# Substitutions in a nanobody directed at an HTH iclR-type domain-containing protein

The nanobody covers a largely helical surface of an HTH iclR-type domain-containing protein from Pseudomonadota, where acidic, histidine and nonpolar side chains lie alongside short loops. All structures and outcomes reported here are computed predictions, not measurements.

Target sequence: MLEFEPTISQRRRFGLFLLSAYRELRNVYPGGFESFLVATCAAMGNRHTGKPVNVSSIAAMTGIPRPTVIRKLHLLEEIGLASRSETRHGTMVSMSAESWDHVRPHVARLLELETELHTVSEN

Starting nanobody: QVQLQESGGGLVQPGGSLRLSCAASGTISSNNLMGWYRQAPGKERELVASIAGGRYTSYAESVEGRFTISRDNVKNTLYLQMNSLKPEDTAMYYCRDFKTKSWGQGTQVTVSS

The predicted pose of the binder on its target:
Amino acid sequence: MLEFEPTISQRRRFGLFLLSAYRELRNVYPGGFESFLVATCAAMGNRHTGKPVNVSSIAAMTGIPRPTVIRKLHLLEEIGLASRSETRHGTMVSMSAESWDHVRPHVARLLELETELHTVSEN
Amino acid sequence: QVQLQESGGGLVQPGGSLRLSCAASGTISSNNLMGWYRQAPGKERELVASIAGGRYTSYAESVEGRFTISRDNVKNTLYLQMNSLKPEDTAMYYCRDFKTKSWGQGTQVTVSS
């Protein structure tokens, strides 16, 4: 059975990754890190279901208040990465496939860092 | 609809520089995400650089530090400054506006001795 208490090394590795992720991703989109979270949540849902994603579901999954989610979506629409439609089931969100192209280099750098942190910790 | 026209490609020696331009006909918001893609023979088109609002930039790892994307909203023109060019940069380069999903016709860049 694995220990439930993280080691000092595990906590340090986790903290360094979180700080790096924030620093890397806060400037990817207008509206800061929360815009990245909203976009990621919507894009993941779009890929999972093949359909637009409910704004309330984005708010629930991210923990971001619904009015703030709407403001971030407006910023994403202005740059051409998101679209919204009003339906009888609520406000629905679609992310463009091209949103991944813009994000990919940032994600690649973070994945490389995650690998490096595990290598150091394994010493 | 927006029409995009690339220019500035050509033949250059390794280590050289080129500046690509993409002129847009029609109105494009200064906030639109726009980008440069490239496609080498037998390969898929890949994003090289993108910019929104004059400051939200992204670069492919293979070009970071060598290429600079910029935008002149008065001239309605997107630029790609390419320095320290390598043979691997040889490709057809395309401009894209993400909001209208428009592509240009492309401009050829060839890096060869």
């Amino acid at each position: 059975m694995l220990e439930f208490e993280p080691t000092i090394s595990q906590r340090r590795r986790f903290g360094l990754f979180l700080l790096s992720a924030y620093r890397e991703l806060r400037n990817v989109y207008p509206g800061g890190f929360e815009s990245f979270l909203v976009a990621t949540c919507a894009a993941m849902g779009n890929r999972h279901t093949g359909k637009p994603v409910n704004v309330s579901s984005i708010a629930a999954m991210t923990g971001i208040p619904r009015p703030t989610v709407i403001r971030k979506l407006h910023l994403l629409e202005e740059i051409g990465l998101a679209s919204r439609s009003e339906t009888r089931h609520g406000t629905m969100v679609s992310m463009s496939a091209e949103s991944w192209d813009h994000v990919r280099p940032h994600v690649a750098r973070l994945l490389e860092l995650e690998t490096e942190l595990h290598t150091v910790s394994e010493n | 609809q927006v029409q995009l026209q690339e220019s500035g490609g050509g033949l250059v020696q390794p280590g050289g520089s080129l500046r690509l331009s993409c002129a847009a006909s029609g109105t494009i918001s200064s906030n639109n995400l726009m980008g440069w893609y490239r496609q080498a023979p037998g390969k898929e088109r890949e994003l090289v650089a993108s910019i929104a609002g004059g400051r939200y930039t992204s670069y492919a790892e293979s070009v970071e530090g060598r290429f600079t994307i910029s935008r002149d909203n008065v001239k309605n023109t997107l630029y790609l400054q390419m320095n320290s060019l390598k043979p691997e940069d040889t490709a057809m380069y395309y401009c894209r506006d993400f909001k209208t999903k428009s592509w240009g016709q492309g401009t050829q860049v060839t890096v060869s001795s």

Numbering is sequential along each chain and follows no antibody scheme. Each candidate adds one substitution to the running best, initially the starting nanobody.

## S to L at position 50

The binder's S50, in CDR2, forms a hydrogen bond with the target's H102. In terms of predicted binding, leucine is a large step backward from the running best. The model cannot place this candidate reliably on the target. Leucine removes the hydroxyl and adds bulk, and either change could disturb the fit against H102.

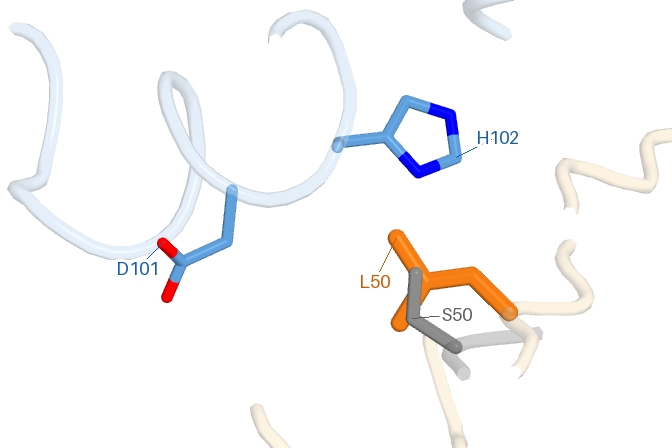
S to L at position 50 near target D101 and H102, with the old side chain in gray, the new one in orange and target residues in blue. Dashes in these pictures mark polar contacts in a single prediction; a bond that most other predictions lack is treated as absent in the text.

## R to N at position 96

In CDR3, R96 lies against the target's E98 and forms a salt bridge with it. Under asparagine, the predicted affinity hardly moves, and the substitution is not kept. N96 makes no consistent target contact, while the backbone of binder Y59 gains a hydrogen bond to target R109. The salt bridge appears dispensable, or its loss is offset.

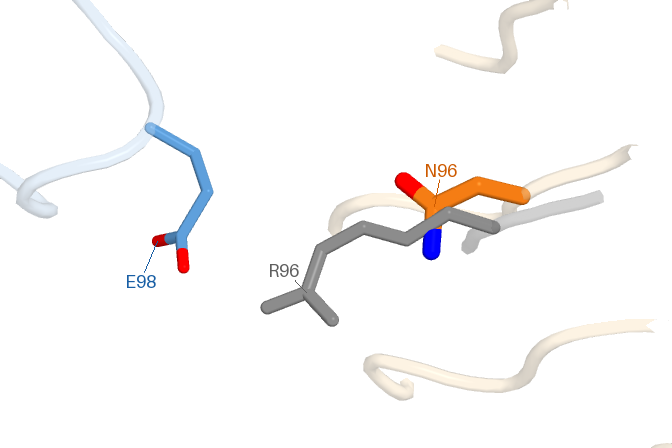
R to N at position 96, with target E98.

## N to G at position 32

N32, in CDR1, only grazes the target's E78 and I79. The modelled interface with glycine is plausibly as stable as before, so the running best stands. G32 is equally peripheral, suggesting that this side chain contributes little. Elsewhere, binder Y56 gains contact with target V28, and R96 stops packing against target E98.

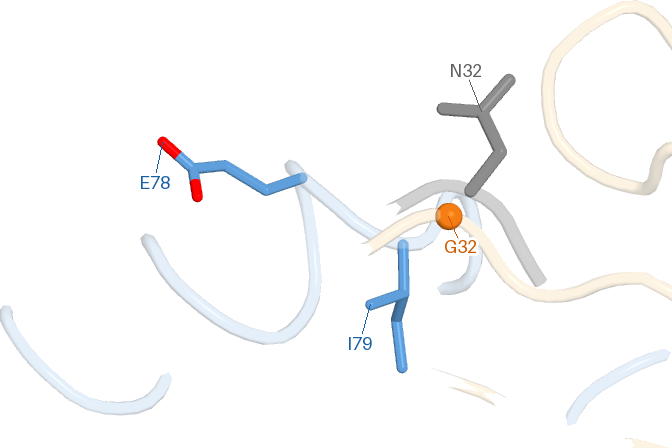
N to G at position 32, with target E78 and I79.

## S to H at position 58

S58, in CDR2, rests on the target's H102 and hydrogen-bonds to both that residue's backbone and H106. For predicted binding, histidine is a major setback. No dependable binding arrangement emerges, perhaps because the ring cannot reproduce serine's hydrogen bonds in the space available.

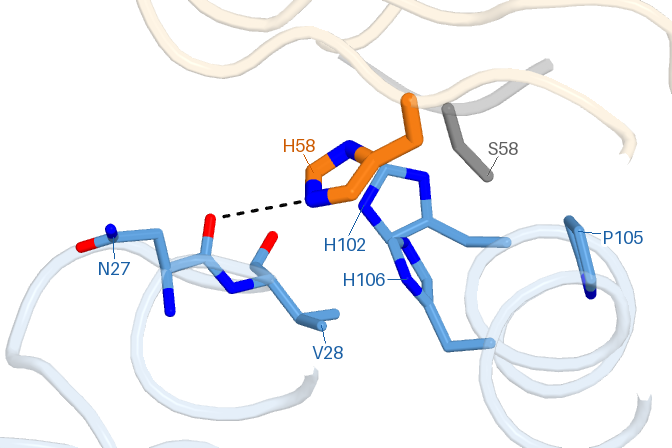
S to H at position 58, with target residues including H102, P105 and H106.

## Y to W at position 56

The CDR2 residue Y56 lies against Y29 and P30 in a target loop. With tryptophan, the expected affinity falls sharply. The candidate's position on the target becomes uncertain. The larger, rigid ring system may fit poorly against this loop.

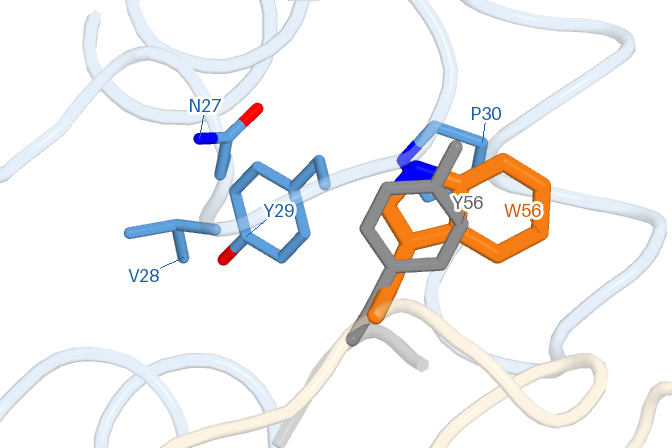
Y to W at position 56, with target N27, V28, Y29 and P30.

## S to N at position 50

This candidate replaces the serine that hydrogen-bonds to target H102 with a polar amide. The modelled interface is plausibly less stable, though the decline is milder than with leucine. Again no reliable pose is found. Polarity alone seems insufficient, and the site probably needs serine's short reach too.

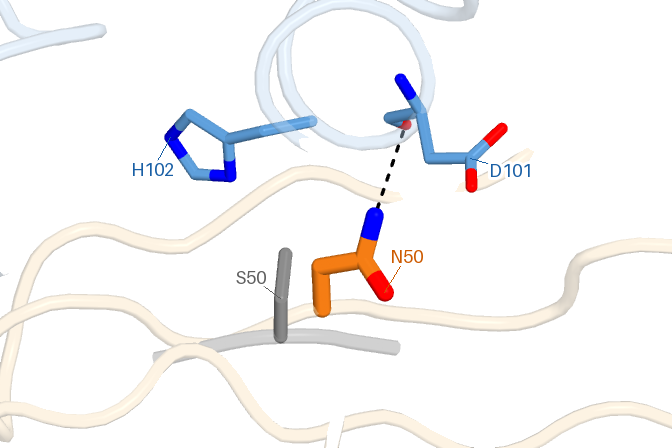
S to N at position 50, with target D101 and H102.

## L to Y at position 33

L33, in CDR1, makes a main-chain hydrogen bond with the backbone of target I79, and packs against target L81 and H102. In terms of computed binding, tyrosine is a step backward. The model settles on no convincing complex, possibly because an aromatic ring crowds this close approach between the backbones.

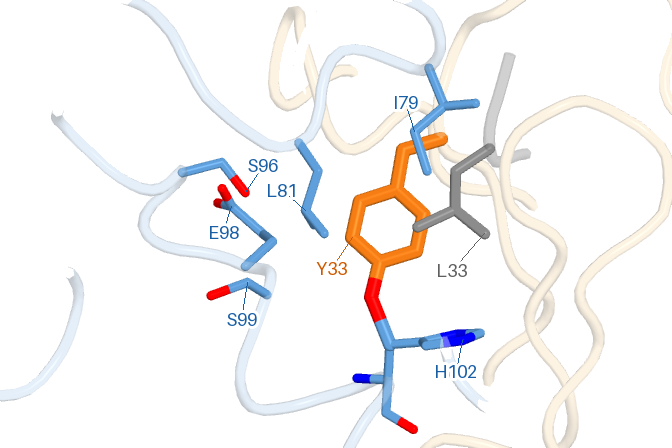
L to Y at position 33, with target residues including I79, L81 and H102.

## Y to K at position 59

Y59, in CDR2, makes only glancing contact with the target's P105 and R109. Under lysine, the predicted affinity moves upward, and this candidate becomes the running best. K59 is just as marginal, but the backbone of binder T57 gains a hydrogen bond to target H106, while R96 loses its packing on target E98. The benefit may be indirect, through a small adjustment of CDR2.

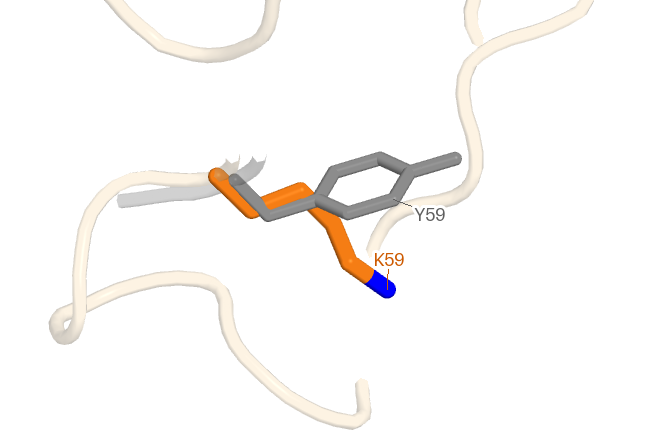
Y to K at position 59, with no target residue close enough to be drawn.

## S to D at position 58

In the K59 background, S58 still hydrogen-bonds to target H106 and the backbone of H102. The predicted interface with aspartate is likely to be far less stable. The model yields no trustworthy pose. Aspartate is larger than serine and normally cannot donate a hydrogen bond, which may leave the target's backbone carbonyl without a partner.

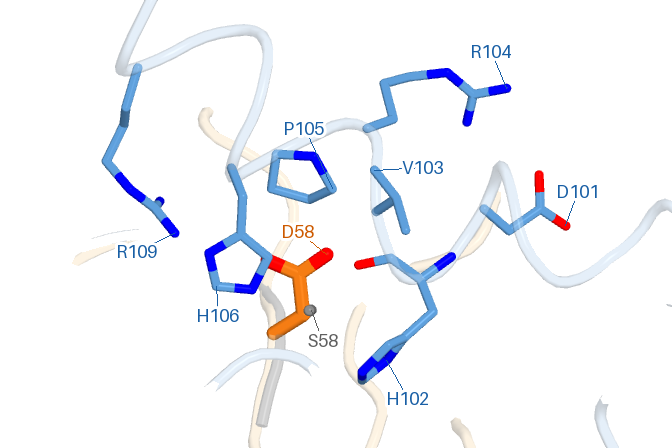
S to D at position 58, laid onto the earlier design's pose, with target residues including H102, P105 and H106.

## S to I at position 58

Here a branched, nonpolar side chain replaces the same serine beside target H102 and H106. Predicted binding falls far behind the running best, and the placement is again unresolved. Aromatic, acidic and aliphatic replacements all fare badly, which points to a need for a small hydroxyl-bearing residue.

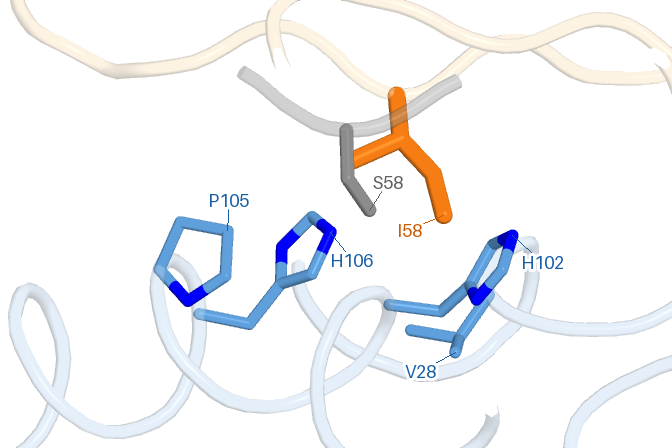
S to I at position 58, with target V28, H102, P105 and H106.

## R to P at position 96

R96 retains its salt bridge to target E98 in the running best. Under proline, the computed affinity drops steeply, and no well-defined complex results. Since asparagine gives up the same salt bridge at no evident cost, the likelier cause is that proline distorts the backbone at the base of CDR3.

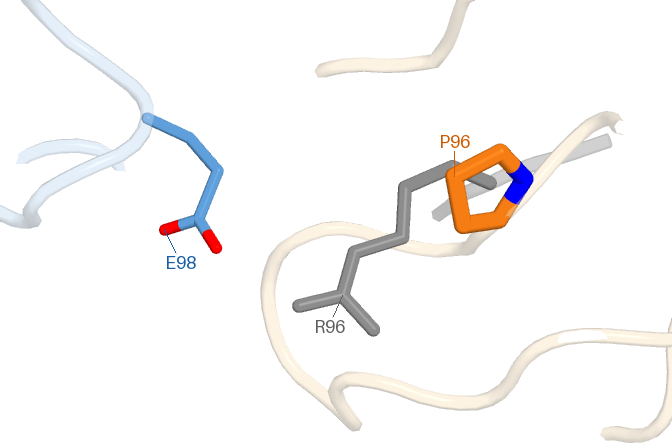
R to P at position 96, with target E98.

## Y to R at position 56

Y56 now spans the target's N27, V28, Y29 and P30. The modelled interface with arginine is plausibly much less stable. R56 keeps contact with N27, Y29 and P30 but not V28, and binder A52 parts from target I79. A long, positively charged side chain may sit poorly on this uncharged stretch and shift CDR2.

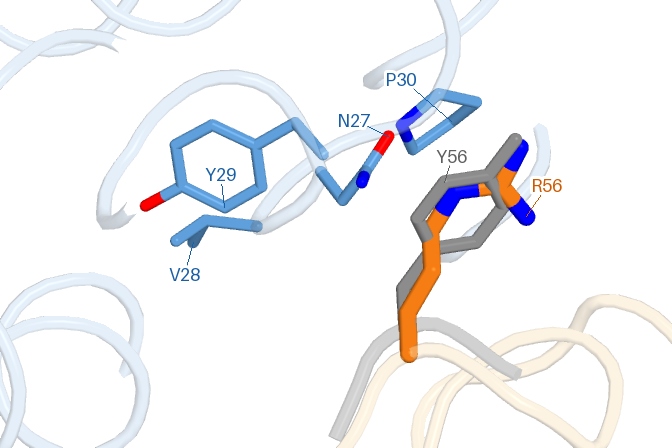
Y to R at position 56, with target N27, V28, Y29 and P30.

## N to R at position 31

N31, in CDR1, brushes the target's E78 and I79. In terms of predicted binding, arginine is an improvement, and it joins K59 in the running best. R31 also touches these residues only lightly, so direct contacts do not explain the gain. Attraction to the acidic E78 is one possibility.

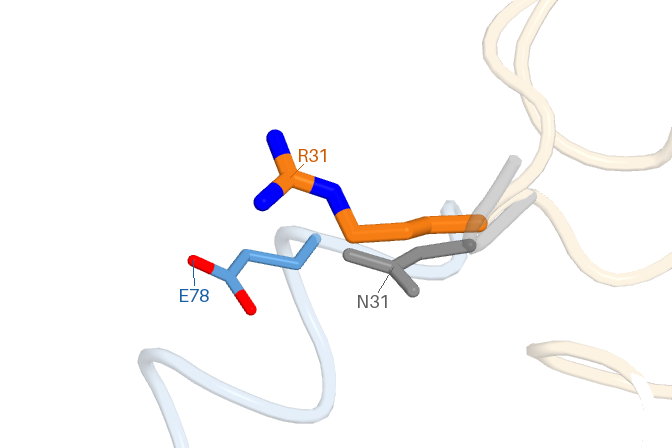
N to R at position 31, with target E78.

## L to H at position 33

L33 now packs against target I79, L81 and H102 and keeps its backbone bond to I79. With histidine, the expected affinity moves far downward. H33 touches L81 and H102 and hydrogen-bonds to the latter, but the bond to I79 disappears. Binder Y56, T57 and F98 also lose contacts with target V28, H106 and L81, respectively. The ring probably displaces the binder, at a cost that the new bond cannot repay.

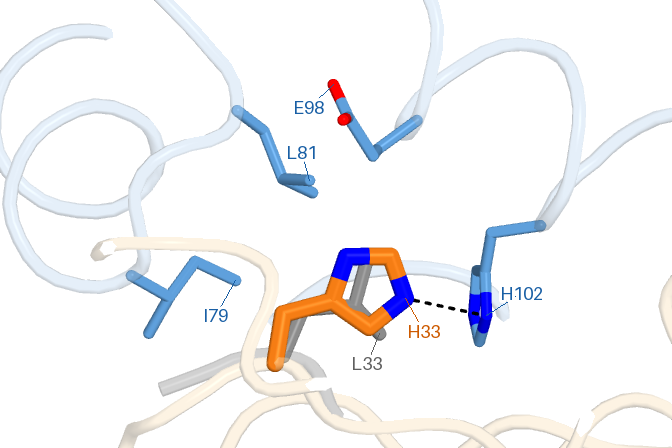
L to H at position 33, with target I79, L81, E98 and H102.

## L to A at position 33

This candidate trims the leucine lying against target I79, L81 and H102 to a methyl side chain. The predicted interface is plausibly more stable, and A33 is carried forward. It preserves the backbone bond to I79 and the packing on I79 and L81, but no longer reaches H102. Binder A52 now meets H102, R96 packs on target E98 again, and K99 hydrogen-bonds to the backbone of target E78. Less bulk appears to let the surfaces settle closer, consistent with the penalties for both rings.

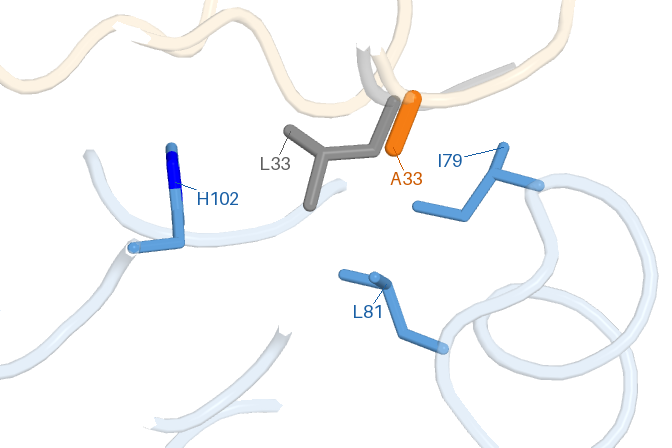
L to A at position 33, with target I79, L81 and H102.

## Y to Q at position 56

Y56 still covers the target stretch from N27 to P30. For predicted binding, glutamine is neither a gain nor a loss, and tyrosine stays. Q56 contacts the same residues, so a ring seems unnecessary. Together with tryptophan and arginine, this suggests a preference for a neutral side chain no larger than tyrosine.

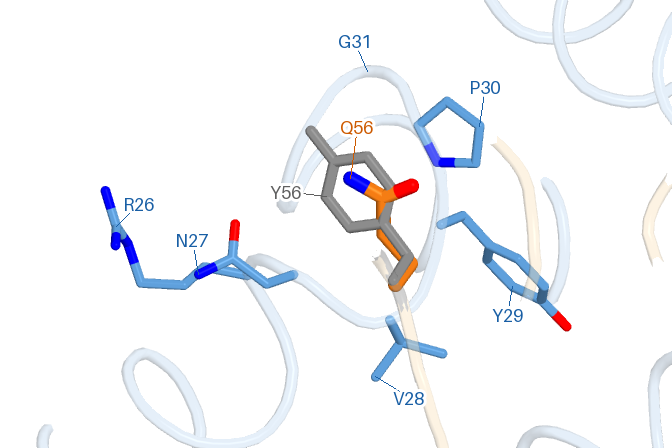
Y to Q at position 56, with target residues including N27, V28, Y29 and P30.

## The resulting design and the target's preferences

The best design overall combines N to R at position 31, L to A at position 33 and Y to K at position 59. Its predicted binding is far better than that of the starting nanobody, and its interface is modelled with confidence. In this complex, R31 forms a salt bridge with target E78.

Final nanobody: QVQLQESGGGLVQPGGSLRLSCAASGTISSRNAMGWYRQAPGKERELVASIAGGRYTSKAESVEGRFTISRDNVKNTLYLQMNSLKPEDTAMYYCRDFKTKSWGQGTQVTVSS

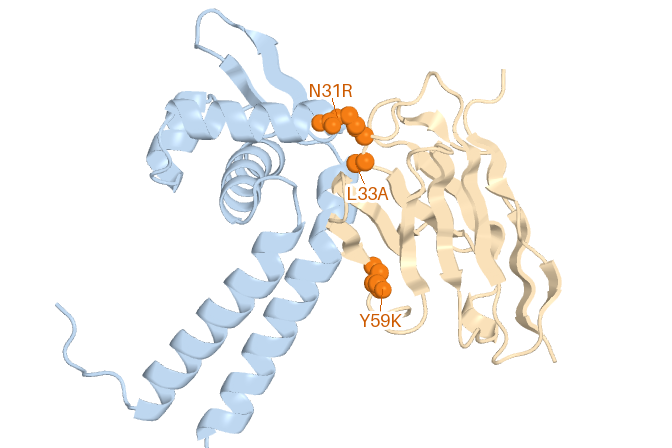
The final complex, with the target in pale blue, the binder in pale orange and side chains that differ from the start as orange spheres.

The predictions favor small residues around the target's H102: serine at binder positions 50 and 58 for hydrogen bonding, and alanine at 33, whose backbone pairs with target I79. Position 56 suits tyrosine or glutamine against the target's N27 to P30. At the periphery, arginine at 31 and lysine at 59 are favored, while position 32 tolerates glycine.

Other contacts support the modelled interface but are untested by substitution. Binder Y37 and L47 meet target D101, binder F98 packs on target L81 and E98, and binder E64 and K101 form salt bridges with target R109 and E98, respectively.

The predictions disfavor larger replacements for either serine, rings at 33, tryptophan or arginine at 56, and proline at 96, even though the charge there appears optional.